# Mutations in a nanobody designed against a class I SAM-dependent methyltransferase

Target, a class I SAM-dependent methyltransferase from Pseudomonadota (possibly one domain): MTDTKPITEHWTHVASQWIDWAGRPGHDAFWKYRDGLAAYVGRGTGRALEIGCGEGRVSRELKSLGYDVTASDAVTAMLDAARRADSAHRYVLADAASLPFAPASFDLVMAYNVLMDLDDMAAALRDARRVLKPGGLLFVS

Starting nanobody: QVQLVESGGGLVQVGGSLRLSCVVSGSISDINLIGWYRQAPGKRREMVADIDIFDDTEYAGSVKGRFTISRDNAKKTSYLQMNNVKPEDTGVYYCRLLSFRSYWGQGTQVTVSS

Structure prediction before any mutation:
Amino acid sequence: MTDTKPITEHWTHVASQWIDWAGRPGHDAFWKYRDGLAAYVGRGTGRALEIGCGEGRVSRELKSLGYDVTASDAVTAMLDAARRADSAHRYVLADAASLPFAPASFDLVMAYNVLMDLDDMAAALRDARRVLKPGGLLFVS
Amino acid sequence: QVQLVESGGGLVQVGGSLRLSCVVSGSISDINLIGWYRQAPGKRREMVADIDIFDDTEYAGSVKGRFTISRDNAKKTSYLQMNNVKPEDTGVYYCRLLSFRSYWGQGTQVTVSS
Repeated sequence: MTDTKPITEHWTHVASQWIDWAGRPGHDAFWKYRDGLAAYVGRGTGRALEIGCGEGRVSRELKSLGYDVTASDAVTAMLDAARRADSAHRYVLADAASLPFAPASFDLVMAYNVLMDLDDMAAALRDARRVLKPGGLLFVS
Repeated sequence: QVQLVESGGGLVQVGGSLRLSCVVSGSISDINLIGWYRQAPGKRREMVADIDIFDDTEYAGSVKGRFTISRDNAKKTSYLQMNNVKPEDTGVYYCRLLSFRSYWGQGTQVTVSS
């Protein structure tokens, strides 16, 4: 399916409704997969980046696992919600295709259920790998 | 509105040193990644050095060990220390700030003479 409109513009417009809906436990697949995510990623103390963090629920899981979490999103309202929920150690407004970090900065890069919402998924994946340390974990769902 | 202003360019002899500065002004809350690019006559603009919010750096292979990037967040300023300069370092040096989008300075000329 061809996306002919800016996805970030639409998410900016509907962010408050999404934030309200996403915060309700058990309403979508994330709550079903939470234990699997924790088992796969494992506990750690390294640097983690979440791309497309939304209101911060995955970032909060990474934080509970011990990671030093940087939460990024292209939508200001999403980051504001994530910040209010104390979801991460840092919050960065960023385009996933052009992340404002040096290469090999993170031990873990997380793109949970976000890549299909990006204007250029291939560029985002290339940049996620660029900022990931050699031997680091890239989680894409 | 964000502006980047480079300074410190000029004439420097082979083997000498020069320090470039880039001051960021305007309404921007975060300086996440800031760096330097250069363009020699007839060539493409190329990355020279970057520094991010963690102070992690990247350098072009041709300048590694000779150039050092740094920043002063209080002054919203990035510095490029150029040591042991070579003729191939001649070009216009541009400051780049990457936030949600890229912002560029107007450039400052560096000319290395023998």

The site spans strands and loops of the target, with a largely nonpolar surface around Leu93, Pro100, Phe101 and Phe106, and positive charge at Arg47 and Arg90. Numbering is sequential along each chain and follows no antibody scheme.

All structures and binding outcomes are computed predictions, not measurements. Each step is compared with the reference, the best design so far.

## Step 1: asparagine in place of Leu98

Asparagine in place of Leu98, in CDR3, is predicted to be damaging. The leucine rests against target Pro100, whereas the variant cannot be placed reliably on the target. A polar amide is probably a poor partner for the proline ring, and Leu98 stays.

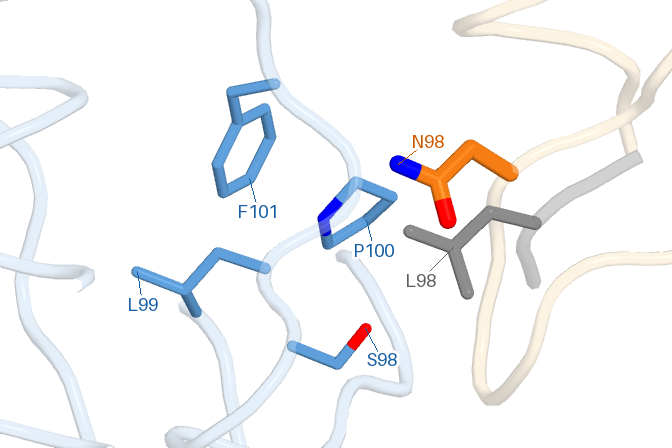
Asparagine (orange) in place of Leu98 (gray), with target Ser98, Leu99, Pro100 and Phe101 (blue). In every panel, a dashed line is a polar contact in that particular model; the text counts only contacts that most of the models share.

## Step 2: asparagine in place of Asp56

With asparagine in place of Asp56, in CDR2, the modelled interface deteriorates sharply. The aspartate forms a salt bridge with target Arg47, and the variant has no dependable binding mode. Since the two side chains are similar in shape, the lost charge is the likely cause. Asp56 is kept.

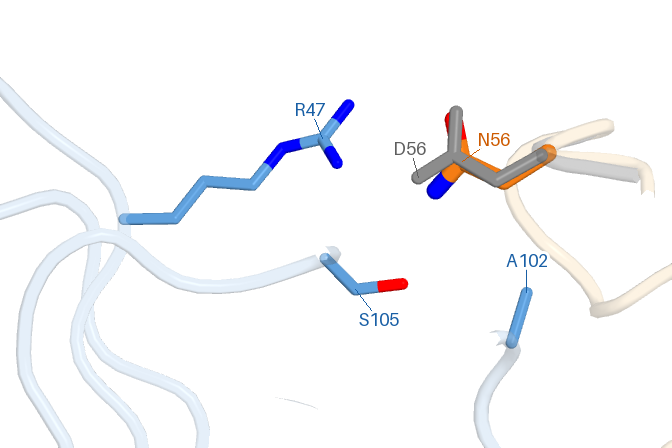
Asparagine in place of Asp56, overlaid on the reference pose, near target Arg47 and Ser105.

## Step 3: methionine in place of Phe100

Methionine in place of Phe100, in CDR3, is predicted to be advantageous. Both residues contact target Ala74, Leu93, Ala94 and Asp95, so the partners alone do not explain the gain. A flexible chain may follow this surface better than a rigid ring. The variant becomes the reference.

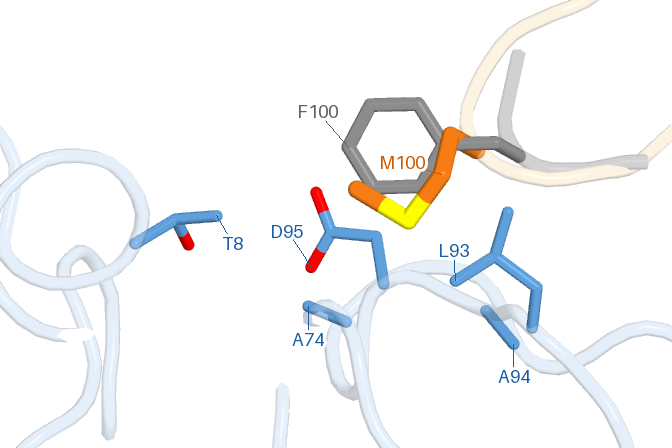
Methionine in place of Phe100, with target Ala74, Leu93, Ala94 and Asp95.

## Step 4: phenylalanine in place of Asn32

The variant with phenylalanine in place of Asn32, in CDR1, is predicted to bind much more weakly. Asparagine lies against target Val92 and Pro100. These nonpolar neighbours might seem to suit a ring, but no convincing complex emerges, perhaps for lack of room. The mutation is dropped.

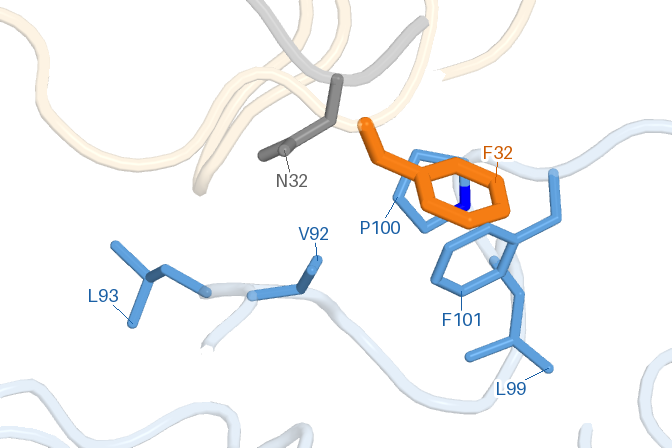
Phenylalanine in place of Asn32, overlaid on the reference pose, near target Val92 and Pro100.

## Step 5: leucine in place of Asn32

Leucine in place of Asn32 is predicted to be severely damaging. The fit against target Val92 and Pro100 again gives way to an uncertain placement. Even this smaller hydrophobic residue may be too bulky, or the position may need polarity. The reference stands.

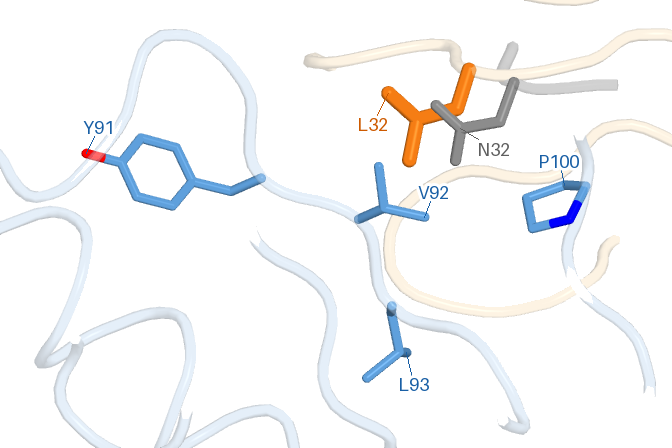
Leucine in place of Asn32, with target Tyr91, Val92, Leu93 and Pro100.

## Step 6: isoleucine in place of Phe54

Isoleucine in place of Phe54, in CDR2, makes the modelled interface deteriorate greatly. The ring sits among target Arg47, Arg90, Phe101 and Phe106, and without it the binder's position is unresolved. Aromatic faces pair well with arginines and other rings, which a branched aliphatic chain probably cannot match. Phe54 remains.

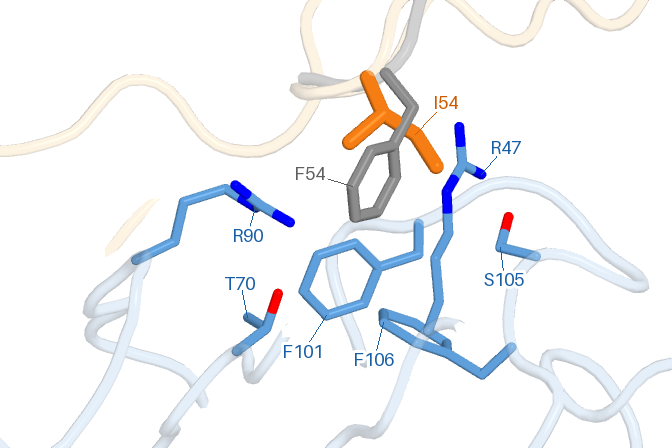
Isoleucine in place of Phe54, overlaid on the reference pose, with target Arg47, Arg90, Phe101 and Phe106.

## Step 7: serine in place of Asn32, asparagine in place of Glu58, phenylalanine in place of Met100

With serine in place of Asn32, asparagine in place of Glu58 and phenylalanine in place of Met100, the modelled interface improves. Ser32 keeps the contacts with target Val92 and Pro100. In CDR2, Glu58 touches target Pro103, while Asn58 has no consistent partner. Phe100 meets target Ala74, Leu93 and Asp95, losing Ala94 but adding a hydrogen bond between its backbone and that of Leu93.

Elsewhere, binder Ile28 gains contacts with target Leu79 and Asp80 and a backbone hydrogen bond to Arg83, all on a helix. Binder Leu33 and Phe54 stop packing against target Pro100 and Phe101, respectively, and binder Asp52 loses its hydrogen bond to the backbone of target Ala102. No single mutation can be credited, and all three enter the new reference.

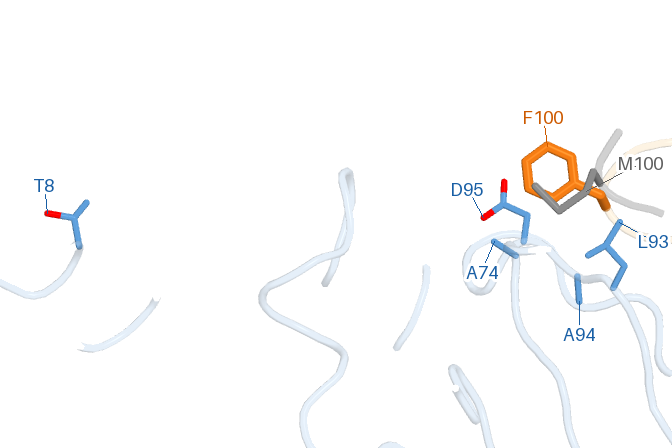
Phenylalanine in place of Met100, with target Ala74, Leu93, Ala94 and Asp95.

## Step 8: aspartate in place of Phe54

Aspartate in place of Phe54 is predicted to be highly damaging. The ring contacts target Arg47, Arg90 and Phe106. Although a carboxylate could pair with the arginines, the variant finds no reliable placement, suggesting that broad packing matters more here than opposite charge. Phe54 is retained.

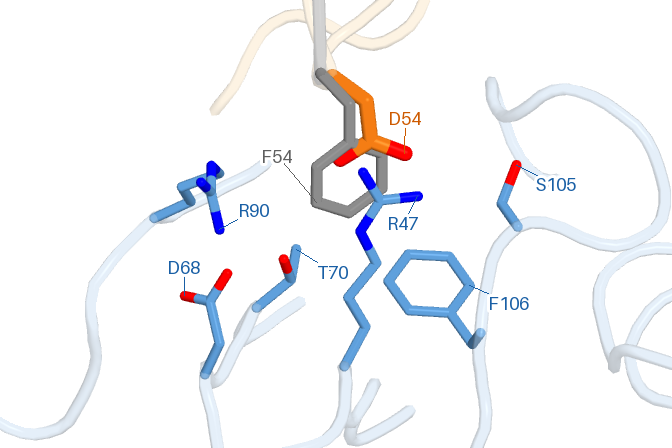
Aspartate in place of Phe54, overlaid on the reference pose, near target Arg47, Asp68, Arg90 and Phe106.

## Step 9: methionine in place of Phe100

With methionine in place of Phe100 again, the nanobody is predicted to bind more tightly. The backbone hydrogen bond with target Leu93 disappears, but contact with Ala94 returns alongside Ala74, Leu93 and Asp95. Methionine is favored in both backgrounds, so the gain in step 7 probably comes from Ser32, Asn58 or both. This variant is now the reference.

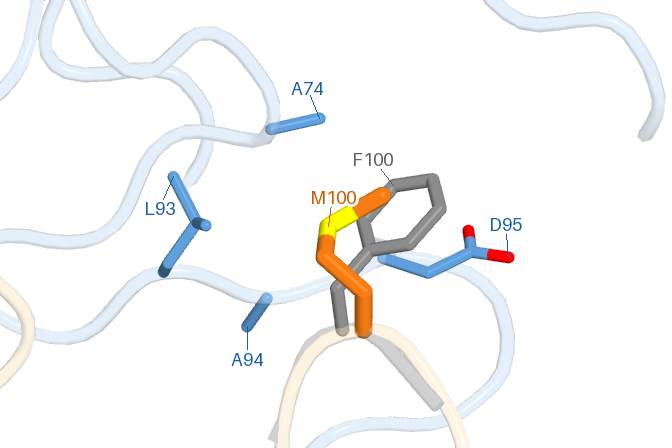
Methionine in place of Phe100, beside target Ala74, Leu93, Ala94 and Asp95.

## Step 10: threonine in place of Ser27

Threonine in place of Ser27, in CDR1, is predicted to be tolerated, with essentially no change. Either residue only grazes target Leu93, so an extra methyl group presumably has little to act on. The reference keeps serine.

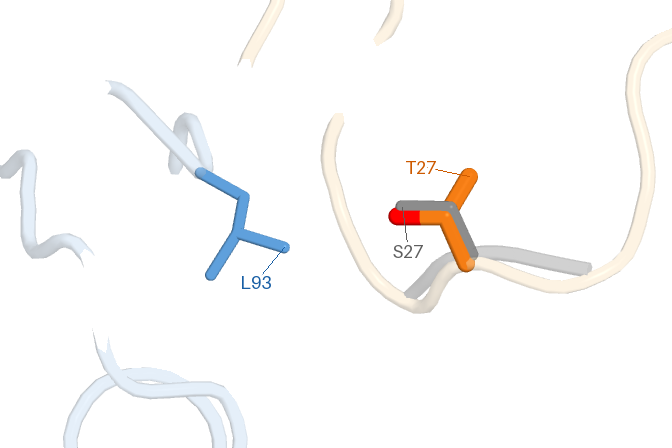
Threonine in place of Ser27, near target Leu93.

## Step 11: phenylalanine in place of Ile28

With phenylalanine in place of Ile28, in CDR1, the design is predicted to bind more weakly. Both residues lie against target Thr76, Leu79 and Asp80 and make a backbone hydrogen bond to Arg83. The unchanged contacts leave the loss unexplained, though the ring may fit the helix less well. Ile28 stays.

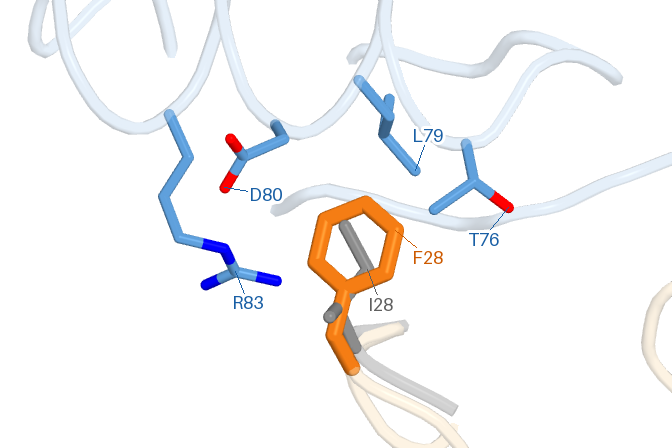
Phenylalanine in place of Ile28, with target Thr76, Leu79, Asp80 and Arg83.

## Step 12: glutamate in place of Ser32

Glutamate in place of Ser32 causes the modelled interface to deteriorate markedly. Like serine, it touches target Val92 and Pro100, but neither side chain can offset its charge. Together with phenylalanine and leucine, this suggests a position suited to small, neutral, polar residues. Ser32 is kept.

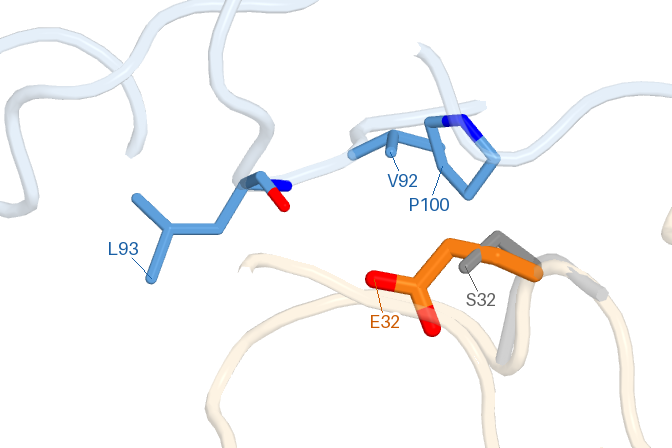
Glutamate in place of Ser32, with target Val92, Leu93 and Pro100.

## Step 13: lysine in place of Asp30

Lysine in place of Asp30, in CDR1, is predicted to be strongly damaging. The aspartate forms a salt bridge with target Arg83, leans on target Tyr91 and hydrogen-bonds to its backbone. The variant yields no trustworthy complex, plausibly because attraction to the arginine becomes repulsion. Asp30 remains.

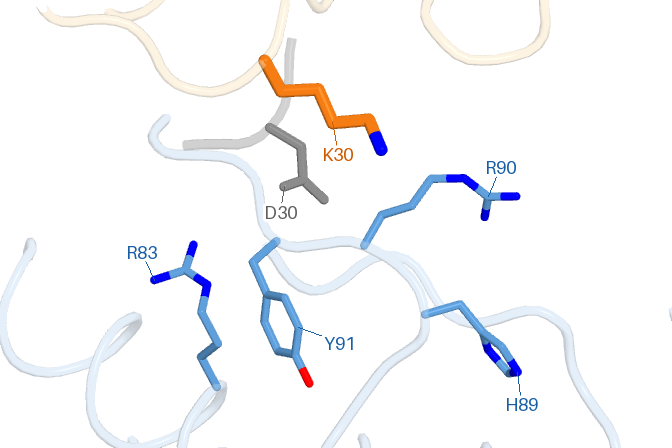
Lysine in place of Asp30, with target Arg83, His89, Arg90 and Tyr91.

## Step 14: arginine in place of Met100

With arginine in place of Met100, the modelled interface deteriorates. Arginine keeps target Ala74, Leu93 and Ala94 as partners and adds a hydrogen bond to the Ala74 backbone, but loses contact with Asp95. The new bond may not repay the cost of partly burying a charge. The reference is unchanged.

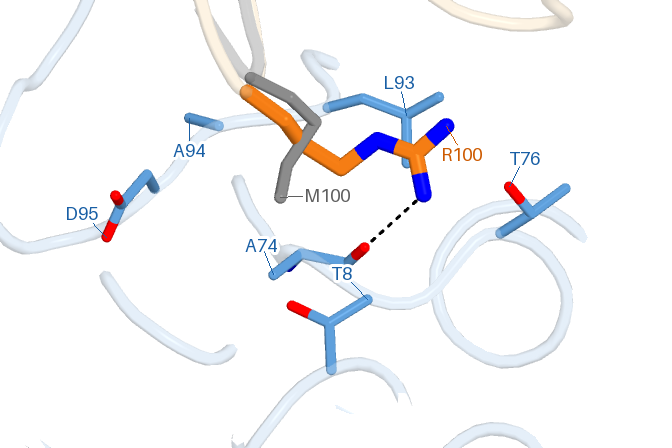
Arginine in place of Met100, with target Ala74, Leu93, Ala94 and Asp95.

## Step 15: isoleucine in place of Ser29, tyrosine in place of Phe54, isoleucine in place of Leu98

A variant with isoleucine in place of Ser29, tyrosine in place of Phe54 and isoleucine in place of Leu98 is predicted to bind far more weakly. In CDR1, Ser29 touches target Val92 and Leu93 and hydrogen-bonds to the Leu93 backbone; Ile29 instead meets target Leu79, Arg83 and Tyr91. Tyr54 keeps target Arg47, Arg90 and Phe106, loses Ser105 and adds a hydrogen bond to Thr70. Ile98 still rests on target Pro100.

Binder Leu33 regains packing against target Pro100, but binder Ile28 no longer lies against target Thr76, Leu79 and Asp80. A displaced CDR1 could explain the loss, although the three mutations cannot be separated. None is carried forward.

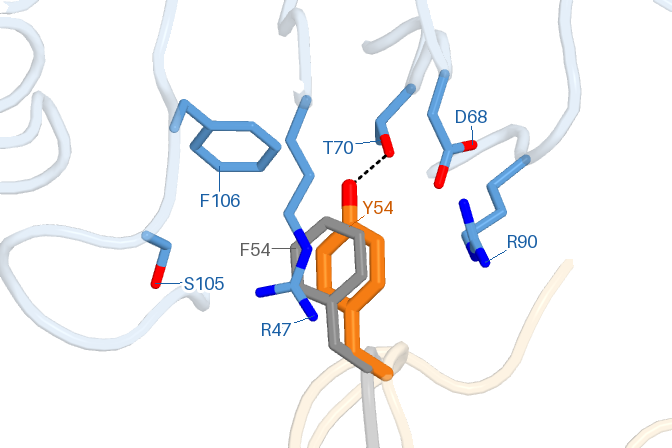
Tyrosine in place of Phe54, with target Arg47, Thr70, Arg90 and Phe106.

## The final design and what the target favors

The best design comes from step 9, with serine in place of Asn32, asparagine in place of Glu58 and methionine in place of Phe100. It is predicted to bind much more tightly than the starting nanobody, through a confidently modelled interface.

Final sequence: QVQLVESGGGLVQVGGSLRLSCVVSGSISDISLIGWYRQAPGKRREMVADIDIFDDTNYAGSVKGRFTISRDNAKKTSYLQMNNVKPEDTGVYYCRLLSMRSYWGQGTQVTVSS

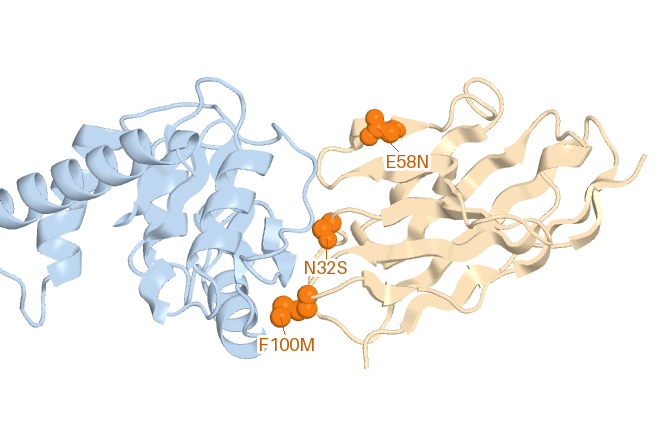
The final complex, with the target pale blue, the binder pale orange and the side chains that differ from the start as orange spheres.

The predictions favor a CDR1 that reaches both helix and strand: aliphatic Ile28 against target Leu79, acidic Asp30 opposite target Arg83, and a small, neutral, polar residue at position 32 beside target Val92 and Pro100. Binder Ser29, Asp30, Leu33 and Ser99 add hydrogen bonds to the target backbone. Elsewhere, the predictions favor aromatic Phe54 against target Arg47 and Arg90, nonpolar Leu98 on target Pro100, and flexible, uncharged Met100 by target Ala74 and Leu93. Binder Asp56 seems worth keeping, although it is tested only in the starting design and its salt bridge is not among the final contacts.

The same predictions argue against bulky or acidic residues at binder position 32, positive charge at 30 or 100, phenylalanine at 28, a polar amide at 98 and loss of the ring at 54.